# Tuning a nanobody against Fervidobacterium nodosum acylphosphatase

A loop proline stands out at this site on acylphosphatase from Fervidobacterium nodosum. The starting nanobody rests two aliphatic side chains against it, while other framework and CDR3 residues reach the neighbouring strands.

Target sequence: MLEVWKKWNVRGVVQGVGFRHFVKNVARAIGVRGYVKNEDDGSVTIVAGGNDEQIKELFRRIMEGNGWSYISDYDEIDLPKQEYKDFHVEF

Starting nanobody: EVQLVESGGGLVQPGGSLTLSCAASGSISSTDFMAWYRQAPGKKRELVAGITSDGIPTYADSVKGRFTISRDNAKNSVYLQMNSLRAEDTAVYYCAVISRSGFLEIHWGQGTLVTVSS

Modelled complex:
């Protein structure tokens, strides 16, 4: 199965609303590897790896949010294969 | 700080070849990934090829068999040999170092323009 690696930077109401733990829980449930991190500018970075279906599902769930988060804008870039073995919240 | 200097872009006819070069300096780990991305007008920046510190390459499907990425760890340099160039390869090509010491960070070069036109 082909592996897909993405980096997203999401902006909006994404810090202080439990968003990082939401992303971690969804990613682990789907089987996506990588991390999620708050940035100093108020945005959140998500690095994610899995198959195409897993990555599409994760992105859909992220954009839906956890009831408290709201994404107003995002950037996406493809990455070469990465070596993350699990999904973590990074600080 | 990481600094990236690209070279080798230019105008080339369809079917032609170009070699892009990128020299990296500054705070670079021998374990960092190096990569080439490209961005055509009105399109998102896309990964063209990446290479691990061990020299294991990854290619976008659109360039497999035509492009070859290589690196010289002693010179902190990455190269992209582009053969059988097509009009759709026209883009600004960006060198990238993907740092893994702590958080994943992408450091970008200034870009070099490749135009494939008859």
């Amino acid at each position: 199965m082909l592996e897909v690696w993405k980096k997203w930077n999401v902006r909006g109401v994404v810090q202080g609303v439990g968003f990082r733990h939401f992303v971690k829980n969804v990613a682990r449930a789907i089987g996506v590897r990588g991390y999620v991190k708050n940035e100093d500018d108020g945005s959140v970075t998500i690095v994610a790896g899995g198959n195409d279906e897993q990555i599409k599902e994760l992105f859909r769930r992220i954009m839906e949010g956890n009831g408290w988060s709201y994404i107003s804008d995002y950037d996406e870039i493809d990455l070469p294969k990465q070596e993350y073995k699990d999904f973590h919240v990074e600080f | 700080e990481v600094q990236l200097v690209e070279s080798g872009g230019g105008l080339v006819q369809p079917g032609g070849s170009l070699t892009l070069s990128c020299a990296a300096s500054g705070s670079i780990s021998s374990t960092d990934f190096m990569a080439w991305y490209r961005q055509a007008p009105g399109k998102k920046r896309e990964l063209v090829a990446g290479i691990t510190s061990d020299g294991i390459p990854t290619y976008a499907d659109s360039v497999k068999g035509r492009f070859t990425i290589s690196r010289d760890n002693a010179k902190n340099s990455v190269y992209l040999q582009m053969n059988s160039l097509r009009a759709e390869d026209t883009a600004v090509y960006y060198c990238a170092v993907i740092s893994r010491s702590g958080f994943l960070e992408i450091h970008w070069g200034q870009g070099t323009l490749v135009t494939v036109s008859s």

All structures and outcomes here come from computational prediction, not measurement. Numbering is sequential along each chain, with no antibody scheme. Each trial modifies the best design so far, called the reference.

## 1. L104N

Leu104 in the binder's CDR3 lies against target Tyr35, Val47, Leu79 and Gln82, and its backbone hydrogen-bonds to Tyr35. Asparagine brings a large predicted gain and joins the reference.

Its side chain hydrogen-bonds to target Tyr35 and Gln82, and its backbone to Lys7, while it still touches Val47 and Leu79. Binder Phe103 adds packing and a backbone bond to Tyr35, and binder Phe33 reaches Gln82. The richer hydrogen bonding probably anchors CDR3 on this partly polar patch.

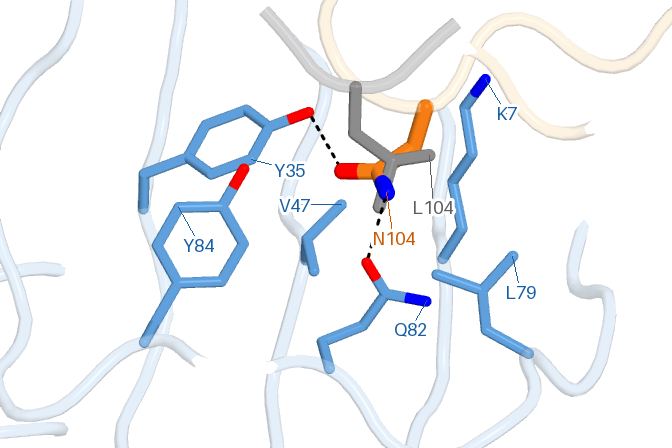
L104N, with the old side chain gray, the new one orange, and target Lys7, Tyr35, Val47, Leu79 and Gln82 blue. Only one of the repeated predictions is pictured each time, with dashes for its possible hydrogen bonds; the description keeps to bonds found in a majority of the models.

## 2. F103Y

This replacement adds a hydroxyl to CDR3's Phe103, which meets target Tyr35, Lys37 and Glu90. Predicted binding is essentially unchanged, so the reference keeps phenylalanine. Tyrosine makes the same contacts, and its hydroxyl apparently adds nothing.

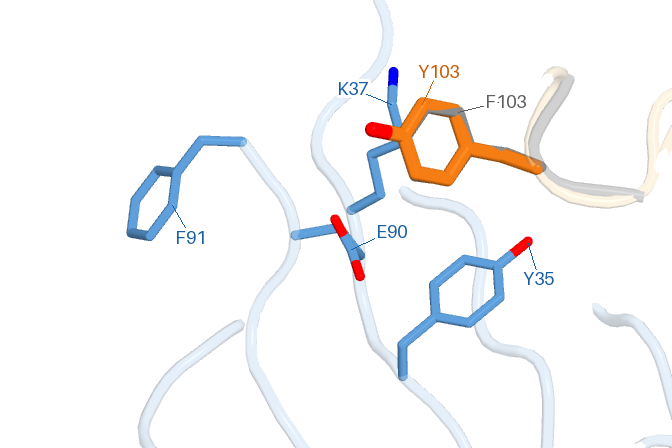
F103Y beside target Tyr35, Lys37, Glu90 and Phe91.

## 3. N104M

Methionine replaces the binder asparagine that bonds to target Lys7, Tyr35 and Gln82. The variant is expected to be a weaker binder.

Met104 keeps the backbone bond to Lys7 and touches target Val47, Gln82 and Tyr84. The bonds to Tyr35 and Gln82 disappear, as does a salt bridge from binder Arg100 to target Glu83. The new packing seemingly cannot make up for these losses.

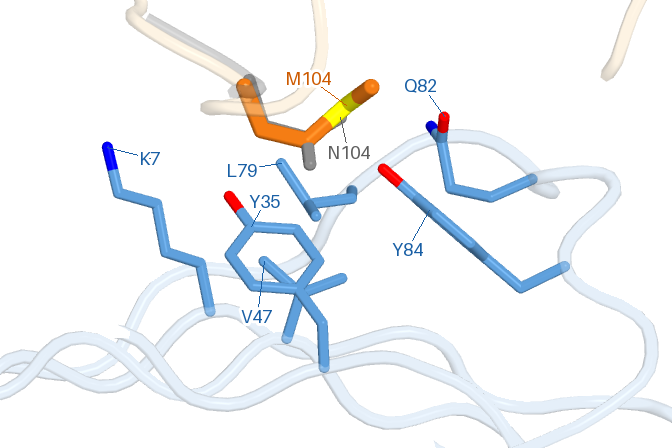
N104M among target Lys7, Tyr35, Val47, Gln82 and Tyr84.

## 4. G50L

Gly50 in CDR2 only grazes target Pro80. Leucine here is predicted to impair binding severely, and no reliable bound arrangement emerges. There may be too little room for a side chain.

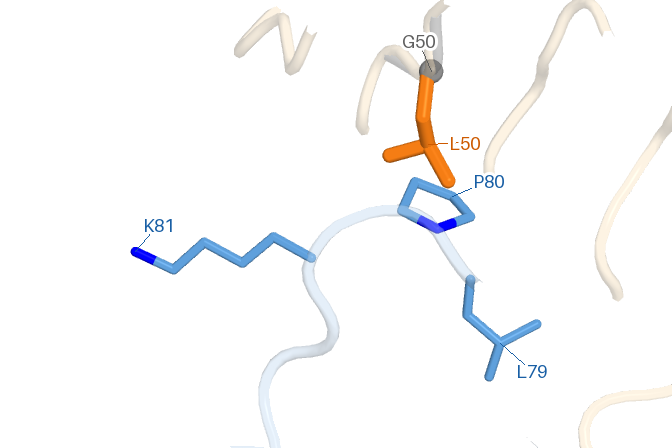
G50L overlaid on the reference pose, near target Leu79, Pro80 and Lys81.

## 5. G50V

Valine puts a shorter, branched side chain on the same binder glycine beside target Pro80. Predicted binding is sharply reduced, with no dependable model of the complex. If crowding is the problem, even valine is too big.

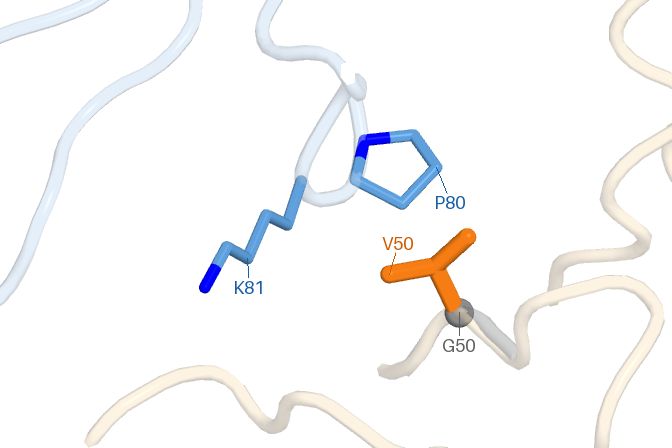
G50V overlaid on the reference pose, near target Pro80 and Lys81.

## 6. G50M

Next, binder Gly50, at the edge of target Pro80, becomes unbranched, flexible methionine. The predicted loss is large, and the nanobody's placement is uncertain. Flexibility does not seem to offset the added volume.

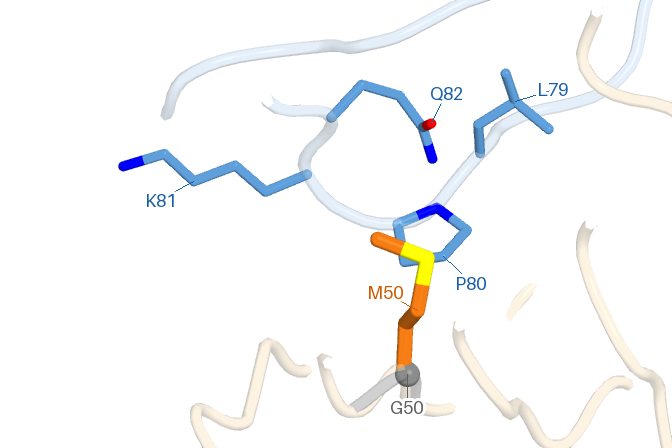
G50M overlaid on the reference pose, along target Leu79 to Gln82.

## 7. G50F

Phenylalanine offers an aromatic ring, a common partner for proline, where binder Gly50 skims target Pro80. This is expected to be a much weaker binder, and it lacks a trustworthy pose. Together, the four replacements suggest a need for glycine's small size or backbone freedom.

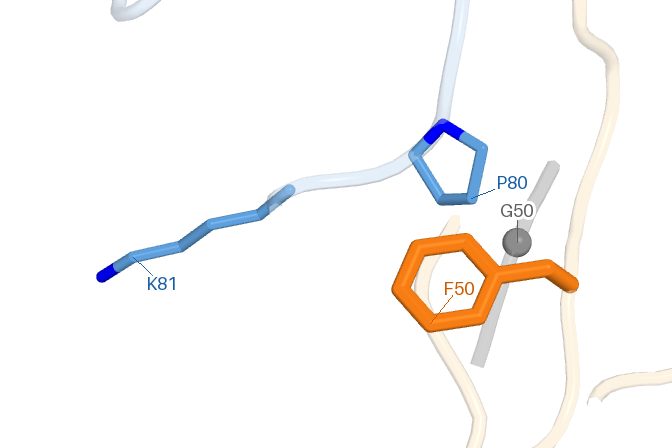
G50F with target Pro80 and Lys81.

## 8. R100Y

Arg100 in CDR3 forms a salt bridge with target Glu83. With tyrosine, predicted binding is greatly reduced and the docking is unresolved. Losing a positive charge near that carboxylate is a plausible cause.

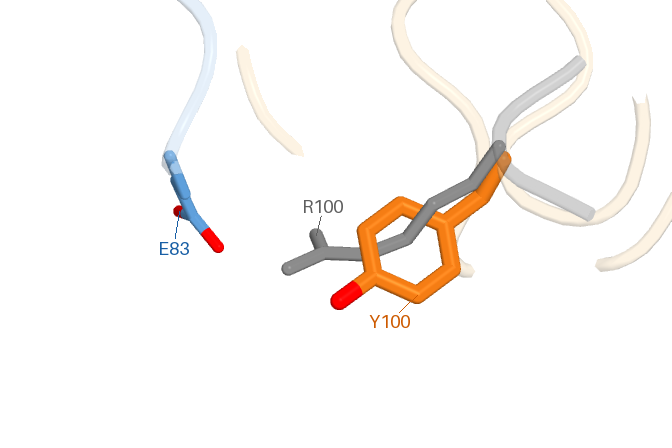
R100Y overlaid on the reference pose, beside target Glu83.

## 9. T58E

Thr58 in CDR2 makes only glancing contact with target Lys81. Glutamate is predicted to improve binding and is carried forward.

Glu58 lies against target Pro80 and hydrogen-bonds to the backbone of Lys81, while binder Phe33 also gains contact with Pro80. Although the charges suggest a salt bridge, the likely benefit is a longer side chain that reaches the loop's main chain.

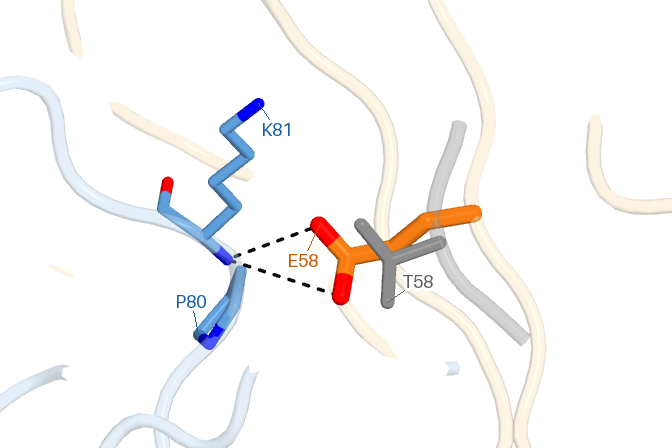
T58E next to target Pro80 and Lys81.

## 10. I98L and F103Y

Two CDR3 residues change: Ile98, which rests on target Pro80, and Phe103, which meets target Tyr35, Lys37 and Glu90. The pair gives a large predicted loss and no credible complex. Since F103Y alone is neutral in an earlier reference, suspicion falls on leucine's different branching.

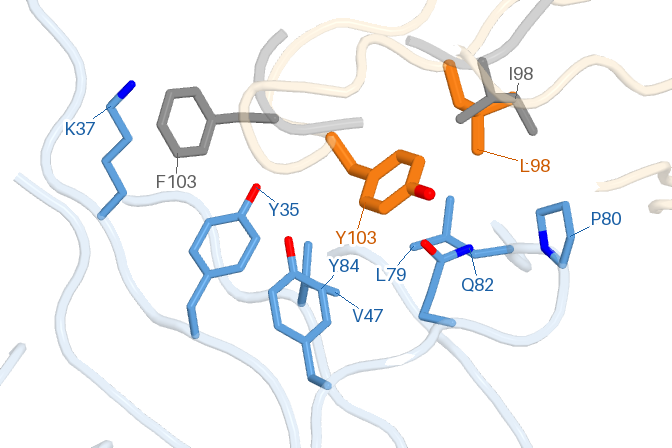
I98L and F103Y with target Tyr35, Lys37, Leu79 and Pro80.

## 11. R100G and F103Y

Binder Arg100, now just brushing target Glu83, becomes glycine, while tyrosine replaces Phe103 against target Tyr35, Lys37 and Glu90. The combination is predicted to impair binding heavily.

No reliable pose is available to explain it. Glycine removes a charge and may loosen CDR3, though its effect is not isolated here.

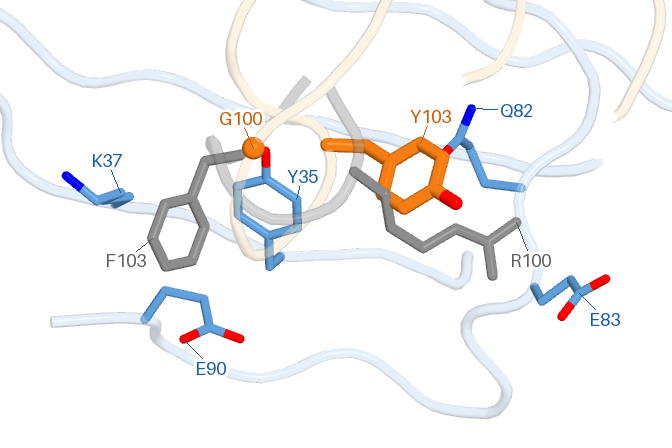
R100G and F103Y overlaid on the reference pose, near target Tyr35, Lys37, Glu83 and Glu90.

## 12. N104I

Isoleucine replaces binder Asn104, which bonds to target Lys7, Tyr35 and Gln82 and touches Leu79. Predicted binding is about the same, and asparagine stays.

Ile104 bonds to both Lys7 and Tyr35 through its backbone and contacts target Val47 and Leu79. Binder Ile106 gains contact with Leu79, while binder Phe103 loses its bond to Tyr35. Perhaps position 104 needs to bond to both Lys7 and Tyr35, as leucine and methionine each manage only one.

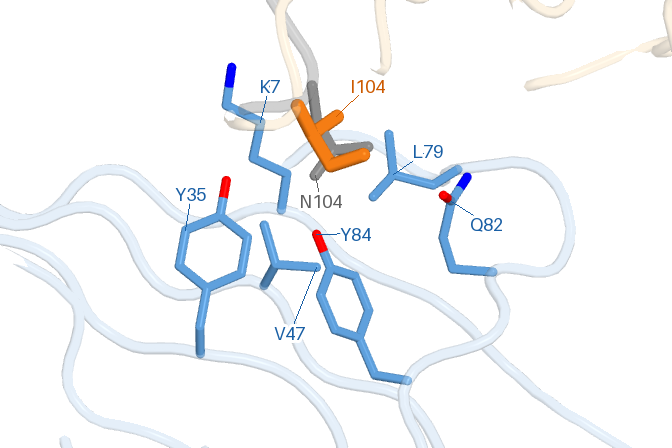
N104I among target Lys7, Tyr35, Val47, Leu79 and Gln82.

## 13. I106E

Ile106 in CDR3 sits against target Ile77. The glutamate variant is expected to be a far weaker binder and cannot be placed with confidence. A carboxylate is probably costly to bury on this hydrophobic strand residue.

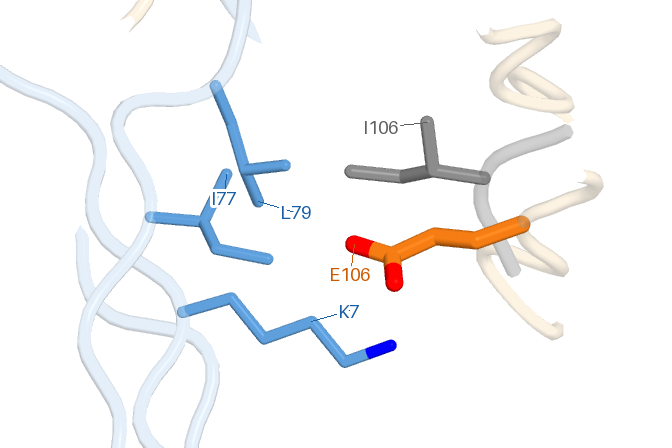
I106E near target Lys7, Ile77 and Leu79.

## 14. E105G

Glu105 in CDR3 has only marginal contact with target Lys7. Glycine causes a large predicted loss, leaving no convincing pose. So faint a contact does not explain this, but added flexibility or the missing negative charge might.

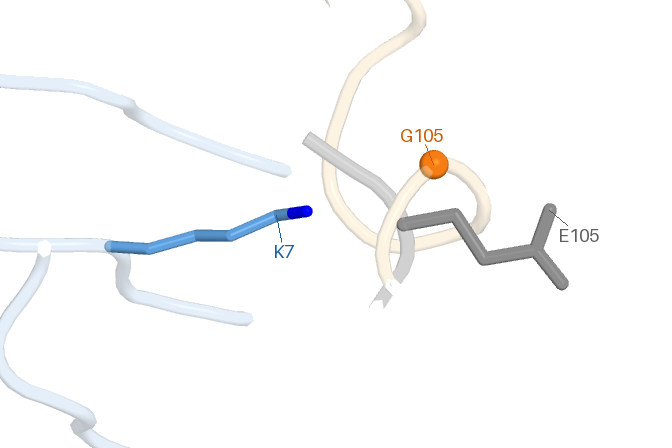
E105G beside target Lys7.

## 15. I98W and F103Y

Tryptophan replaces binder Ile98 on target Pro80, and tyrosine replaces Phe103 on target Tyr35, Lys37 and Glu90. Predicted binding is strongly reduced, and the bound geometry is uncertain. As with leucine, the inference is that isoleucine's shape matters, although neither replacement at 98 is tested alone.

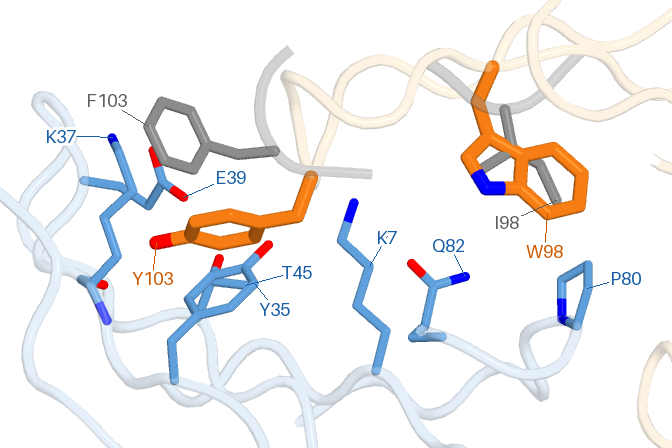
I98W and F103Y overlaid on the reference pose, with target Tyr35, Lys37, Pro80 and Gln82.

## 16. F103Y and N104D

Binder Phe103, against target Tyr35, Lys37 and Glu90, becomes tyrosine, and binder Asn104, bonded to target Lys7, Tyr35 and Gln82, becomes aspartate. Together they are predicted to impair binding greatly, with no settled pose.

Aspartate is the likelier cause, since it lacks the amide's hydrogen-bond donor and brings charge near target Leu79.

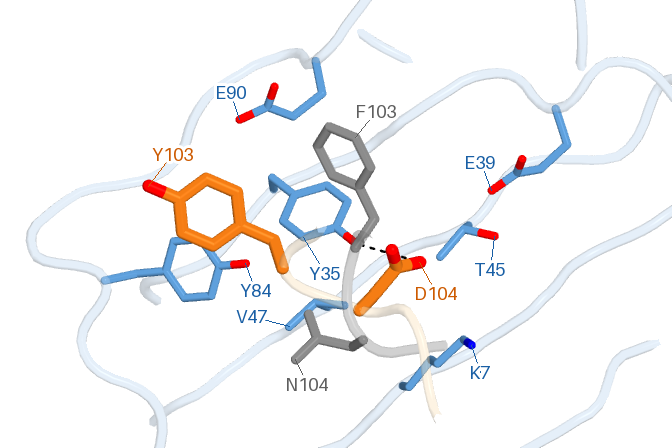
F103Y and N104D with target Lys7, Tyr35, Val47 and Glu90.

## 17. F33V and G102N

Phe33 in CDR1 touches target Pro80 and Gln82, whereas Gly102 in CDR3 has no consistent partner. The double variant is expected to be a stronger binder and becomes the reference.

Val33 retains only the Pro80 contact, and Asn102 finds no steady partner either. The contacts do not explain the gain, and neither replacement can be credited separately.

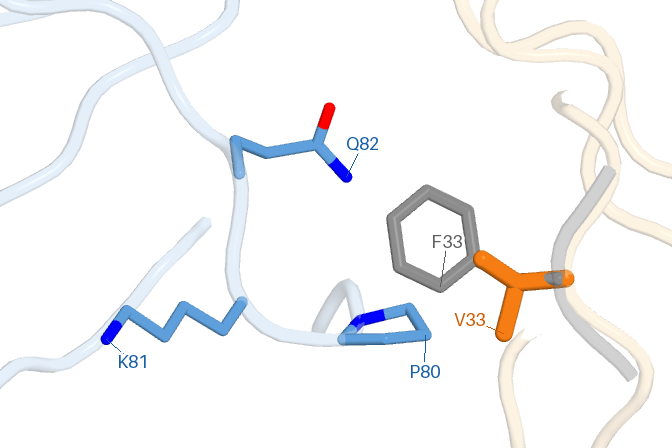
F33V beside target Pro80, Lys81 and Gln82.

## 18. E58M

Methionine replaces binder Glu58, which touches target Pro80 and bonds to the Lys81 backbone. The result is a large predicted loss.

Met58 still meets Pro80, but the hydrogen bond is gone, as is the one from binder Asn104 to target Gln82. Length and packing appear insufficient without a good acceptor at the tip.

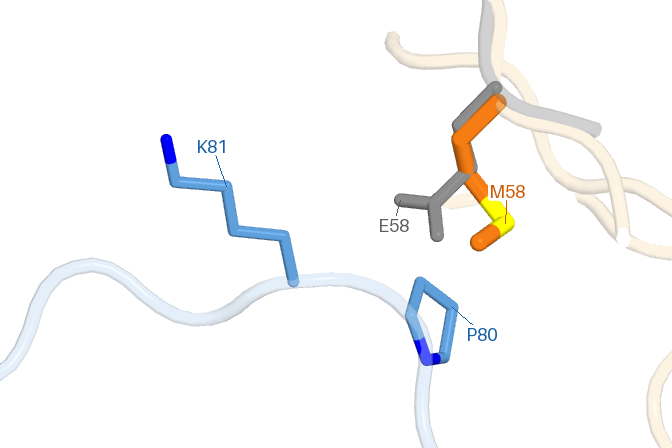
E58M next to target Pro80 and Lys81.

## 19. F103L

Leucine replaces binder Phe103 against target Tyr35, Lys37 and Glu90. Predicted binding is reduced, so phenylalanine stays. Leu103 keeps the same partners and the backbone bond to Tyr35, leaving no obvious explanation, though a flat ring may cover this surface better.

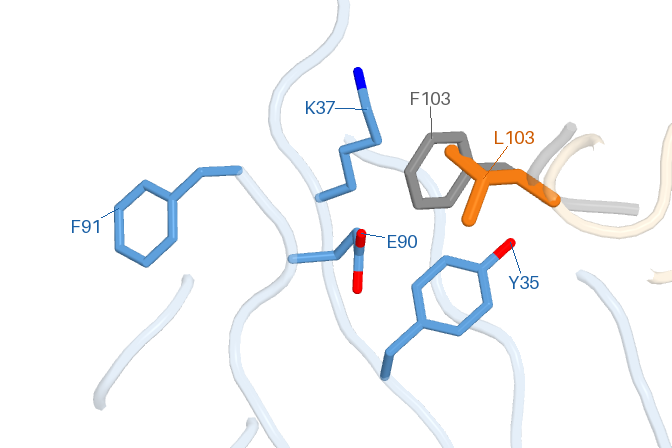
F103L beside target Tyr35, Lys37, Glu90 and Phe91.

## The best design and what the target favors

The best variant carries F33V, T58E, G102N and L104N. It has a confidently modelled interface and is expected to be a much stronger binder than the start.

Final sequence: EVQLVESGGGLVQPGGSLTLSCAASGSISSTDVMAWYRQAPGKKRELVAGITSDGIPEYADSVKGRFTISRDNAKNSVYLQMNSLRAEDTAVYYCAVISRSNFNEIHWGQGTLVTVSS

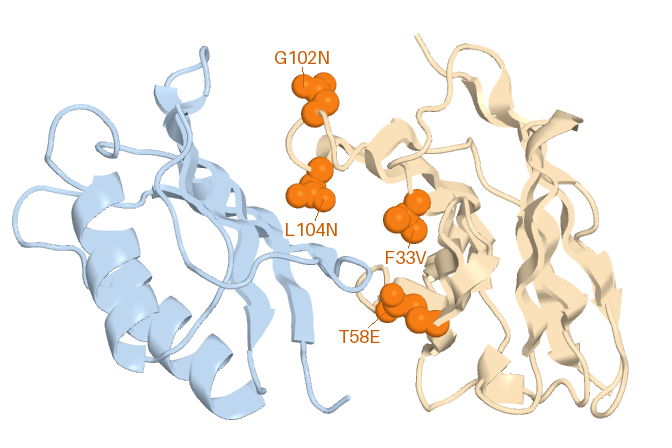
The final complex, with the target pale blue, the binder pale orange and side chains that differ from the start as orange spheres.

The predictions favor a snug surround for target Pro80, supplied by binder Val33, Leu47, Glu58 and Ile98. Target Ile77 is covered by binder Tyr37, Arg45, Ile106 and Trp108, so the framework carries much of the interface. Binder Tyr37 also bonds to the backbone of target Asp78, and binder Lys44 pairs with target Glu76, though it sits near the like-charged Lys6. These framework residues are never varied.

On the binder, the favored choices are a long hydrogen-bond acceptor at 58, an aromatic ring at 103, and a neutral residue at 104 that bonds to both target Lys7 and Tyr35, as asparagine and isoleucine do.

The predictions argue against adding bulk at binder Gly50, putting a negative charge at 106, or giving up Arg100 or Glu105, however light their contacts look. On the weaker evidence of paired replacements, they also disfavor reshaping Ile98 and placing aspartate at 104.